# A Helical Minibinder Against a Flavodoxin-like Protein

The starting design was a 63-residue minibinder with three helices, set against a bacterial flavodoxin-like domain-containing protein. All structures and outcomes here were predicted by a model, and none was measured.

Target sequence: MLKTIIIFSSSHGTTEKVAQLLKGQLHGDVEIVNLKKCPNPDLTGYNSVILGSSIYVGSVKSRVKQFLKQNQTVLMSKQLGLFLCCMYEGDQSKKQFETAYPQELRDHAISKGLFGGEFIISKLNFLERQIVKKVAGVTSDVSTINLDEIKQFAETFNV

Starting design: NPVIEERIERIAEFLEENRDKLVELLGSEEAVDDFIELVVELLEQFPDQIPRILEFLKELFGQ

Folding the sequences together gives this model.
């Protein structure tokens, strides 16, 4: 019986939404953990791990990067899925995925996904709204979440 | 790109150096963590907008 932990790091809810959508399509027991709230979850009870992130992993303060540094050997012993939520498409999203996850983990993972992203303006504070407007030119909600990619990821992962 | 990543890291460091002011503005340490993470995520997606973010931050902190 699969016992799966979905581990993500996100400030603004899109990656959590994706994790909930994945949970609804996975077989077995599924737990969801945000690294922001639980930076070193115990993997001992799980034979399956799905790790997801939004765009950035180059910062020395990236929670996903720190989790990988501490747990890569353990992850190689688990059934593994990897996903990224970002607004980039095509080659840029593939580059971000390759930046986020070392090749050894990418080769080991049985499911890999690029699930799109969102800007949900109502979830942003005033400063965040101003920055999103200036940088991305977005003043209303936008979602590029790719439900078909999520479904395919789950089908492959449900071995 | 190492040059872009270094610039983004310096912006993140600047925001951390001003954490106390950001906590006062945003109301909590968690809100500041979220804000800094969003800024970094946006600059990774839109690195050509780094000058605009720098100007915004200078105005916010009275520079």
């Amino acid at each position: 019986m699969l016992k799966t932990i979905i581990i993500f790091s996100s400030s603004h809810g899109t990656t959590e939404k994706v994790a909930q959508l994945l949970k609804g399509q996975l077989h077995g027991d599924v737990e969801i953990v945000n690294l922001k709230k639980c930076p070193n979850p115990d993997l001992t009870g799980y034979n399956s791990v799905i790790l997801g992130s939004s765009i950035y992993v180059g910062s020395v303060k990236s929670r996903v990067k720190q989790f990988l540094k501490q747990n890569q050997t353990v992850l190689m012993s688990k059934q593994l899925g990897l996903f990224l939520c970002c607004m980039y498409e095509g080659d840029q999203s593939k580059k971000q995925f390759e930046t986020a996850y070392p090749q050894e983990l990418r080769d080991h993972a049985i499911s890999k996904g690029l699930f799109g992203g969102e800007f949900i303006i109502s979830k942003l504070n005033f400063l965040e709204r101003q920055i999103v407007k200036k940088v991305a030119g977005v003043t209303s909600d936008v979602s590029t979440i790719n439900l078909d990619e999520i479904k395919q990821f789950a089908e492959t992962f449900n071995v | 790109n190492p040059v872009i990543e270094e610039r983004i890291e310096r912006i993140a460091e600047f925001l951390e150096e001003n954490r106390d002011k950001l906590v006062e503005l945003l109301g909590s340490e968690e809100a500041v963590d979220d804000f800094i993470e969003l800024v970094v995520e946006l600059l990774e997606q839109f690195p050509d907008q780094i000058p605009r973010i720098l100007e915004f931050l200078k105005e916010l902190f009275g520079q």

Binder helix 2 made most of the contacts. Its Asp34, Glu37 and Glu41 met the target's polar Ser11, Lys36, Ser54 and Arg63, while its Glu44 and Gln45 lay near the target's Ile55 and Tyr88. The binder's Phe35 and Leu42, helped by Ile53 and Phe56 from helix 3, covered a hydrophobic patch on the target's Leu127–Val135 helix.

Each trial mutated the current lead, initially this design, and only improvements were carried forward.

## Around the target's Leu127 and Ile131

The first trial, E9L+F35G+E44Q, lowered predicted affinity. No reliable pose emerged. Binder Phe35 had rested on the target's Leu127, Glu128 and Ile131, and glycine both removes that cover and destabilizes helices. It was a likelier culprit than the changes at peripheral Glu9 or at Glu44, though none was isolated.

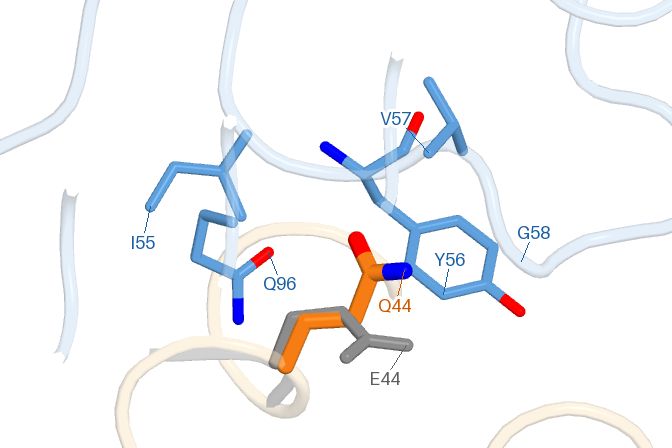
E44Q, laid onto the earlier pose near the target's Ile55, Tyr56 and Gln96, with the old side chain gray, the new one orange and target residues blue. The close-ups each come from a single predicted structure, whose polar contacts are dashed; the text goes by what most predictions agree on, which may be fewer bonds.

With D33L+F35G+V39T, the design was less likely to bind, by the model. Again it could not be placed with confidence. Binder Asp33 and Val39 had only grazed the target, so suspicion returned to the missing Phe35 ring.

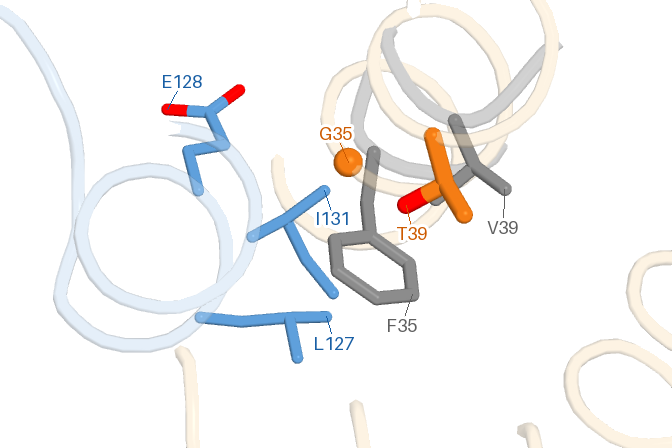
F35G and V39T beside the target's Leu127, Glu128 and Ile131.

E5K+E16F+L26V, all in helix 1, decreased predicted affinity. Binder positions 5 and 16 lost their faint contacts, while Val26 still met the target's Leu127, as leucine had. Such small differences did not explain the drop.

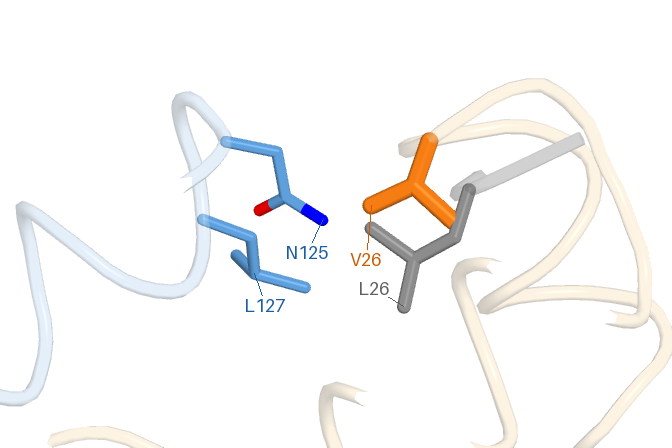
L26V near the target's Asn125 and Leu127.

Next came E16D+I53M+F56Y, which left predicted affinity about the same. Binder Asp16 had no steady contact, and Met53 inherited isoleucine's hold on the target's Ile131 and Val135. Tyr56 kept the target's Ile131 and Lys134 and traded Gln130 for Leu127, so similar side chains seemed able to do the same job.

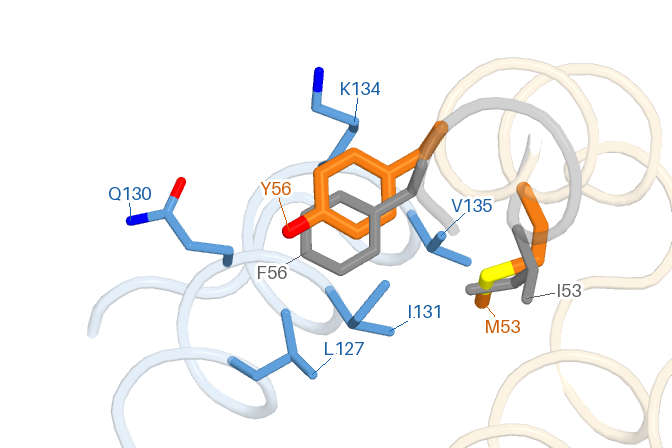
F56Y and I53M against the target's Leu127, Ile131, Lys134 and Val135.

For E30A+F35Q+L60M, predicted affinity fell sharply. No dependable pose remained. Binder Glu30 had touched the target's Lys36, and Leu60 its Leu127, but putting a polar amide in place of Phe35 was plausibly the hardest change for the hydrophobic patch to accept.

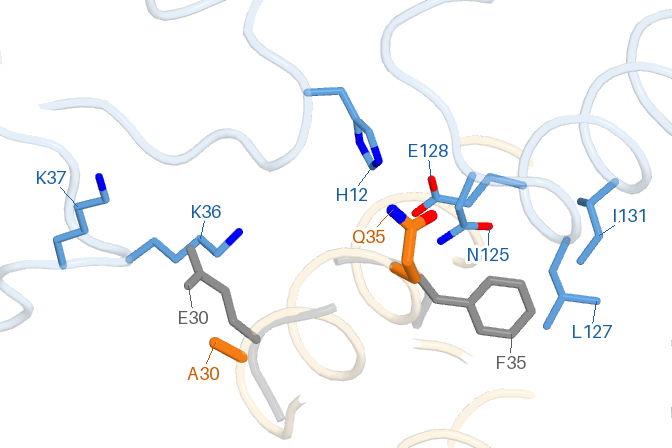
F35Q and E30A, laid onto the earlier pose near the target's Lys36, Leu127 and Ile131.

V39K+Q45S+F56W made binding much less likely, by the model. The placement became uncertain. Binder Lys39 put a charge where valine had brushed the target's Ile131, Ser45 shortened a side chain that had reached its Met87 and Tyr88, and Trp56 added bulk. Any of these could have hurt.

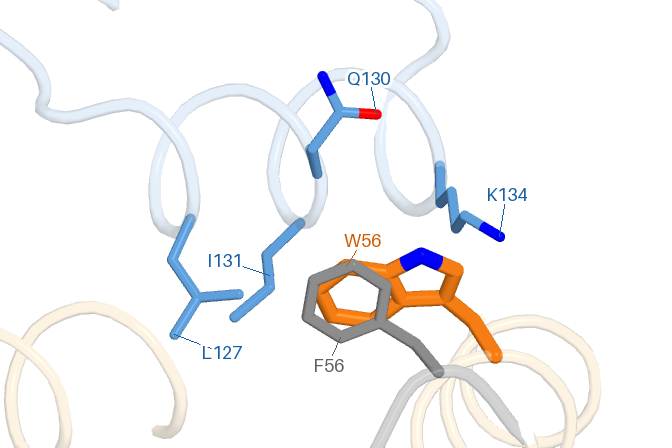
F56W beside the target's Gln130, Ile131 and Lys134.

Predicted affinity dropped steeply with L26Y+F35I+F56H. Binder Leu26, Phe35 and Phe56 had together covered the target's Leu127 and Ile131. Changing their shape or polarity all at once probably spoiled that fit, and the model found no convincing pose.

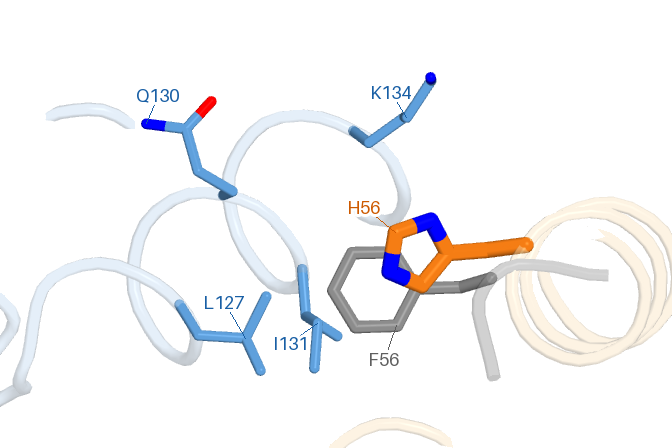
F56H near the target's Leu127, Ile131 and Lys134.

## Along helix 2 and its neighbors

L42F+E44Q+Q45K brought a large decrease in predicted affinity. Binder Leu42 had nestled among the target's Phe119, Ile131, Val132 and Val135, while Glu44 and Gln45 had made backbone hydrogen bonds with its Tyr88. Without a trustworthy new pose, the cause stayed unclear.

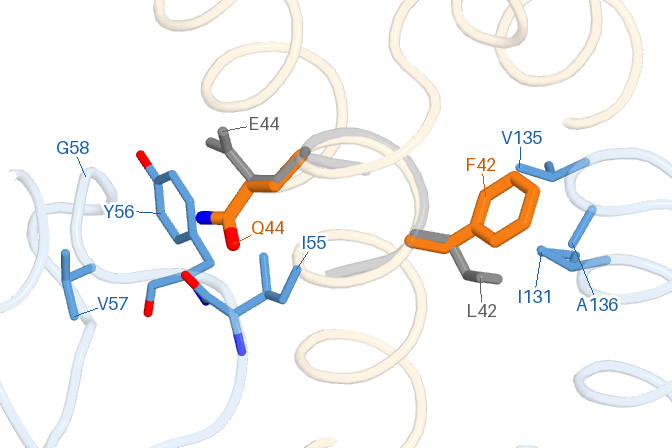
L42F and E44Q, laid onto the earlier pose near the target's Ile55, Tyr56, Ile131 and Val135.

On its own, F35W reduced predicted affinity. The pose was no longer well defined, although tryptophan is also aromatic. Together with the earlier replacements, this suggested that the site beside the target's Leu127 and Ile131 suited phenylalanine's particular size and shape.

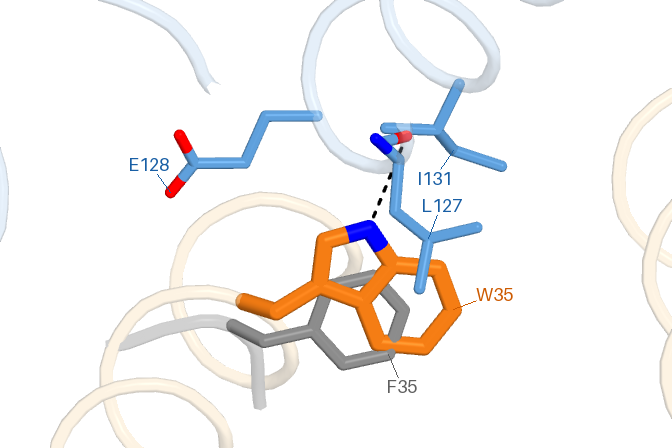
F35W against the target's Leu127, Glu128 and Ile131.

The single mutation D34M left the design far less likely to bind, by the model. Binder Asp34 had touched the target's Ser11 and formed a salt bridge with its Lys36. Methionine offered nonpolar atoms to this polar site, and no firm pose survived.

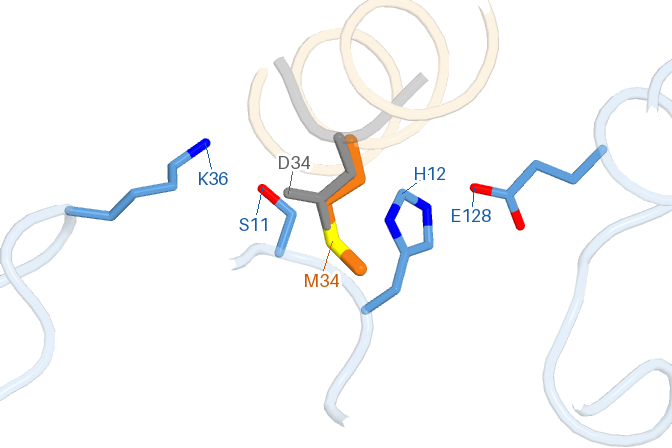
D34M near the target's Ser11, His12 and Lys36.

With E5K+L25K+E37K, predicted affinity decreased. Binder Glu37 had hydrogen-bonded to the target's Ser11 and paired with its Arg63, whereas Lys37 brought a like charge near that arginine. The pose shifted, binder Lys25 met the target's Leu127, and Asp34 lost its partners. Repulsion was a plausible cause.

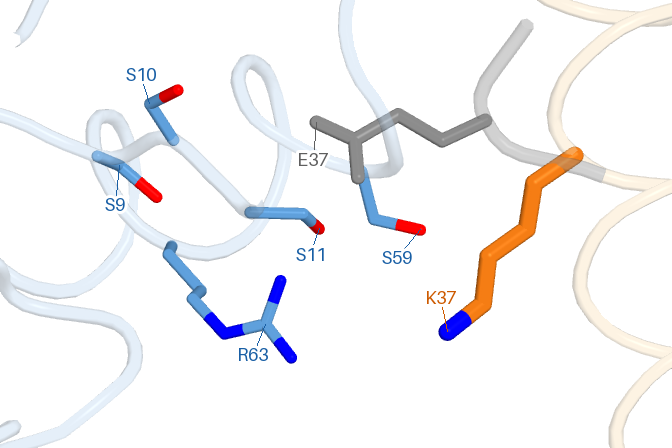
E37K among the target's Ser11, Ser59 and Arg63.

D34R produced no real change in predicted affinity. Binder Arg34 gave up the salt bridge but kept the target's Ser11 and made a backbone hydrogen bond with its His12. The bridge was apparently dispensable if a strongly polar residue remained.

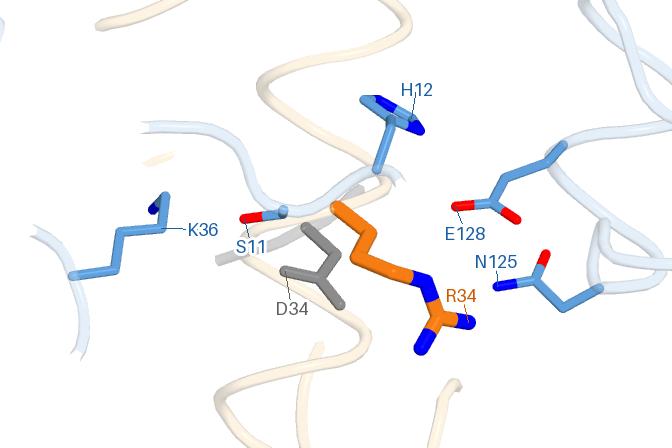
D34R beside the target's Ser11, His12 and Lys36.

By the model, L26F+L38I+F56L was much less likely to bind. It had no settled pose. Binder Leu38 had leaned on the target's Glu128, and Leu26 and Phe56 on the neighboring patch. All the replacements were hydrophobic, so shape probably mattered as well as greasiness.

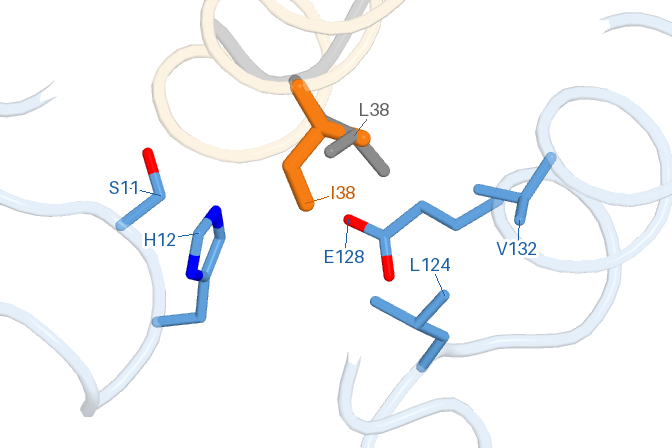
L38I near the target's Leu124, Glu128 and Val132.

Predicted affinity held roughly steady under E9Q+L38M+E41Q. Binder Gln9 stayed peripheral, Met38 reached beyond the target's Glu128 to Ile131, and Gln41 lost the hydrogen bond to its Ser54. Gains and losses may have canceled.

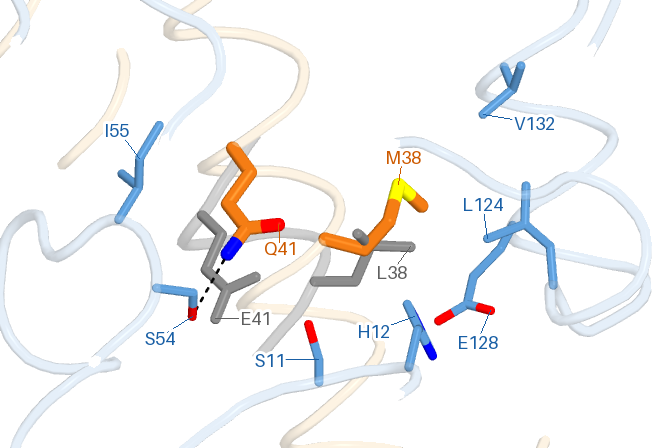
L38M and E41Q near the target's Ser54, Leu124 and Glu128.

D34Y made the design less likely to bind, by the model. No clear pose replaced the one in which binder Asp34 met the target's Ser11 and Lys36. Since arginine was tolerated and methionine was not, this site seemed to prefer a charged residue to a largely nonpolar one.

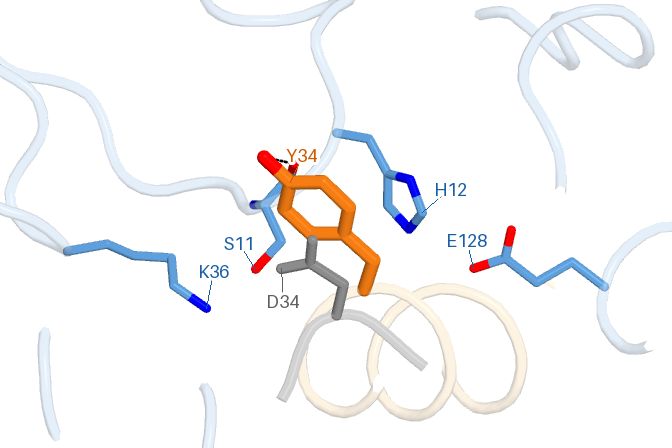
D34Y beside the target's Ser11, His12 and Lys36.

## Near the target's Ile55, Tyr88 and Phe119

E5H left predicted affinity essentially unchanged. Like the glutamate before it, binder His5 only skimmed the target's Tyr56 and Gly58, so little was at stake.

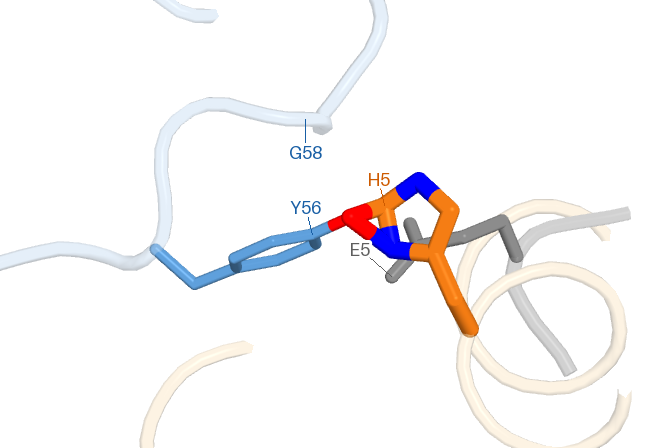
E5H near the target's Tyr56 and Gly58.

E41A+E44Q+I53A increased predicted affinity and became the current lead. Binder Ala41 gave up the hydrogen bond to the target's Ser54, and Ala53 eased off its Ile131 and Val135. Gln44 kept the backbone bond with the target's Tyr88 and added a hydrogen bond to its Gln96, while binder Leu38 gained the target's Leu124. Removing bulk and negative charge may have let helix 2 settle better, though no mutation could be credited alone.

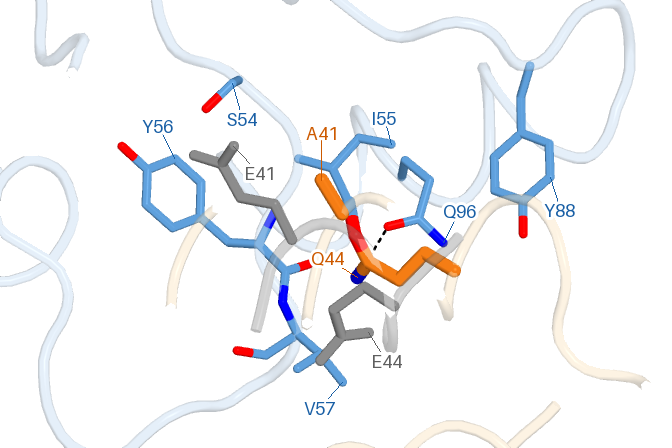
E44Q and E41A near the target's Ser54, Ile55, Tyr88 and Gln96.

On that background, L38F+V40Y+L42F was more likely to bind, by the model, and took over as the current lead. Binder Phe38 kept leucine's contacts with the target's Phe119, Leu124, Glu128 and Val132 and added Ile131, while Phe42 extended to its Ala136. Where valine had touched the target's Val57, Tyr40 also reached Ile55 and hydrogen-bonded to Gln96 and the Gly58 backbone. The rings probably filled the interface more fully.

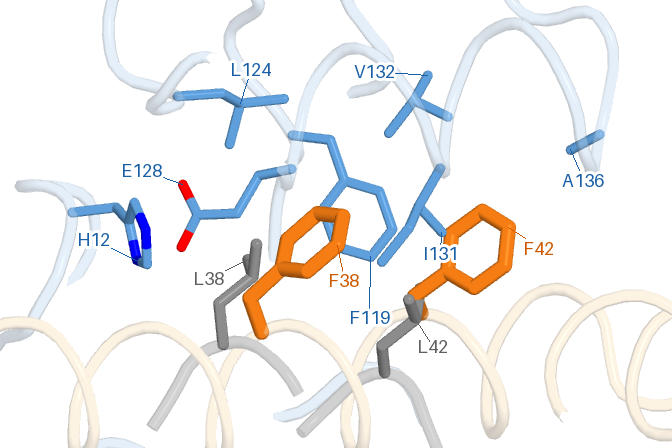
L38F and L42F against the target's Phe119, Leu124, Ile131, Val132 and Ala136.

Adding Q45K raised predicted affinity greatly, and it was kept. Binder Lys45 lay on the target's Met87 and Phe119 just as glutamine had, while neighboring Gln44 gained packing and a backbone hydrogen bond with that methionine. Lysine's long hydrocarbon stem may suit this surface, but the contacts hardly explained so large a gain.

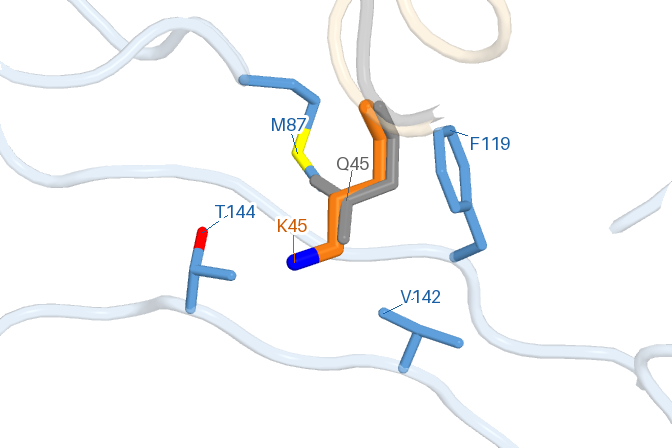
Q45K beside the target's Met87, Phe119, Val142 and Thr144.

## The interface as a whole

The best design carried L38F+V40Y+E41A+L42F+E44Q+Q45K+I53A. It had a confidently modelled interface and was far more likely to bind than the start, by the model.

Final design: NPVIEERIERIAEFLEENRDKLVELLGSEEAVDDFIEFVYAFLQKFPDQIPRALEFLKELFGQ

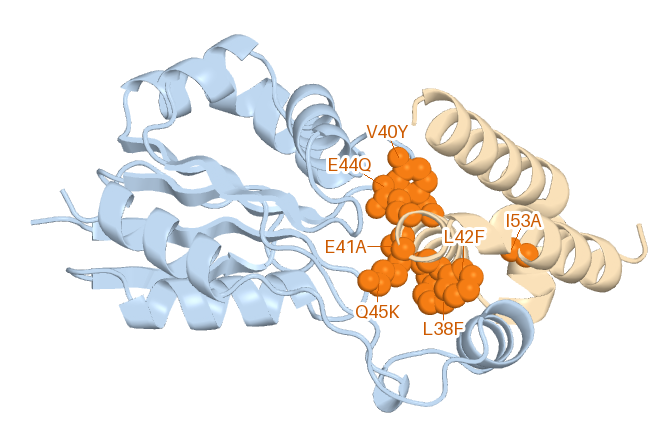
The final complex, with the target pale blue, the binder pale orange and side chains that differ from the start as orange spheres.

It included L42F+E44Q+Q45K, the very combination that had sharply lowered predicted affinity in the starting design. Those mutations evidently depended on their surroundings, perhaps on room opened by the alanines at binder positions 41 and 53.

Overall, the predictions favored phenylalanines at binder positions 35, 38 and 42, covering the target's Phe119 and its Leu127–Ala136 surface, with phenylalanine or tyrosine at 56 and alanines at 41 and 53. Toward the target's Met87, Tyr88 and Gln96, they favored binder Tyr40, Gln44 and Lys45, which combine packing with polar tips. Near the target's Ser11, they favored a charged residue at binder position 34 and glutamate at 37.

The changes to avoid, by the model, were replacing binder Phe35, putting a largely nonpolar residue at 34, and probably placing a positive charge at 37 or reshaping several residues around the target's Leu127 and Ile131 at once.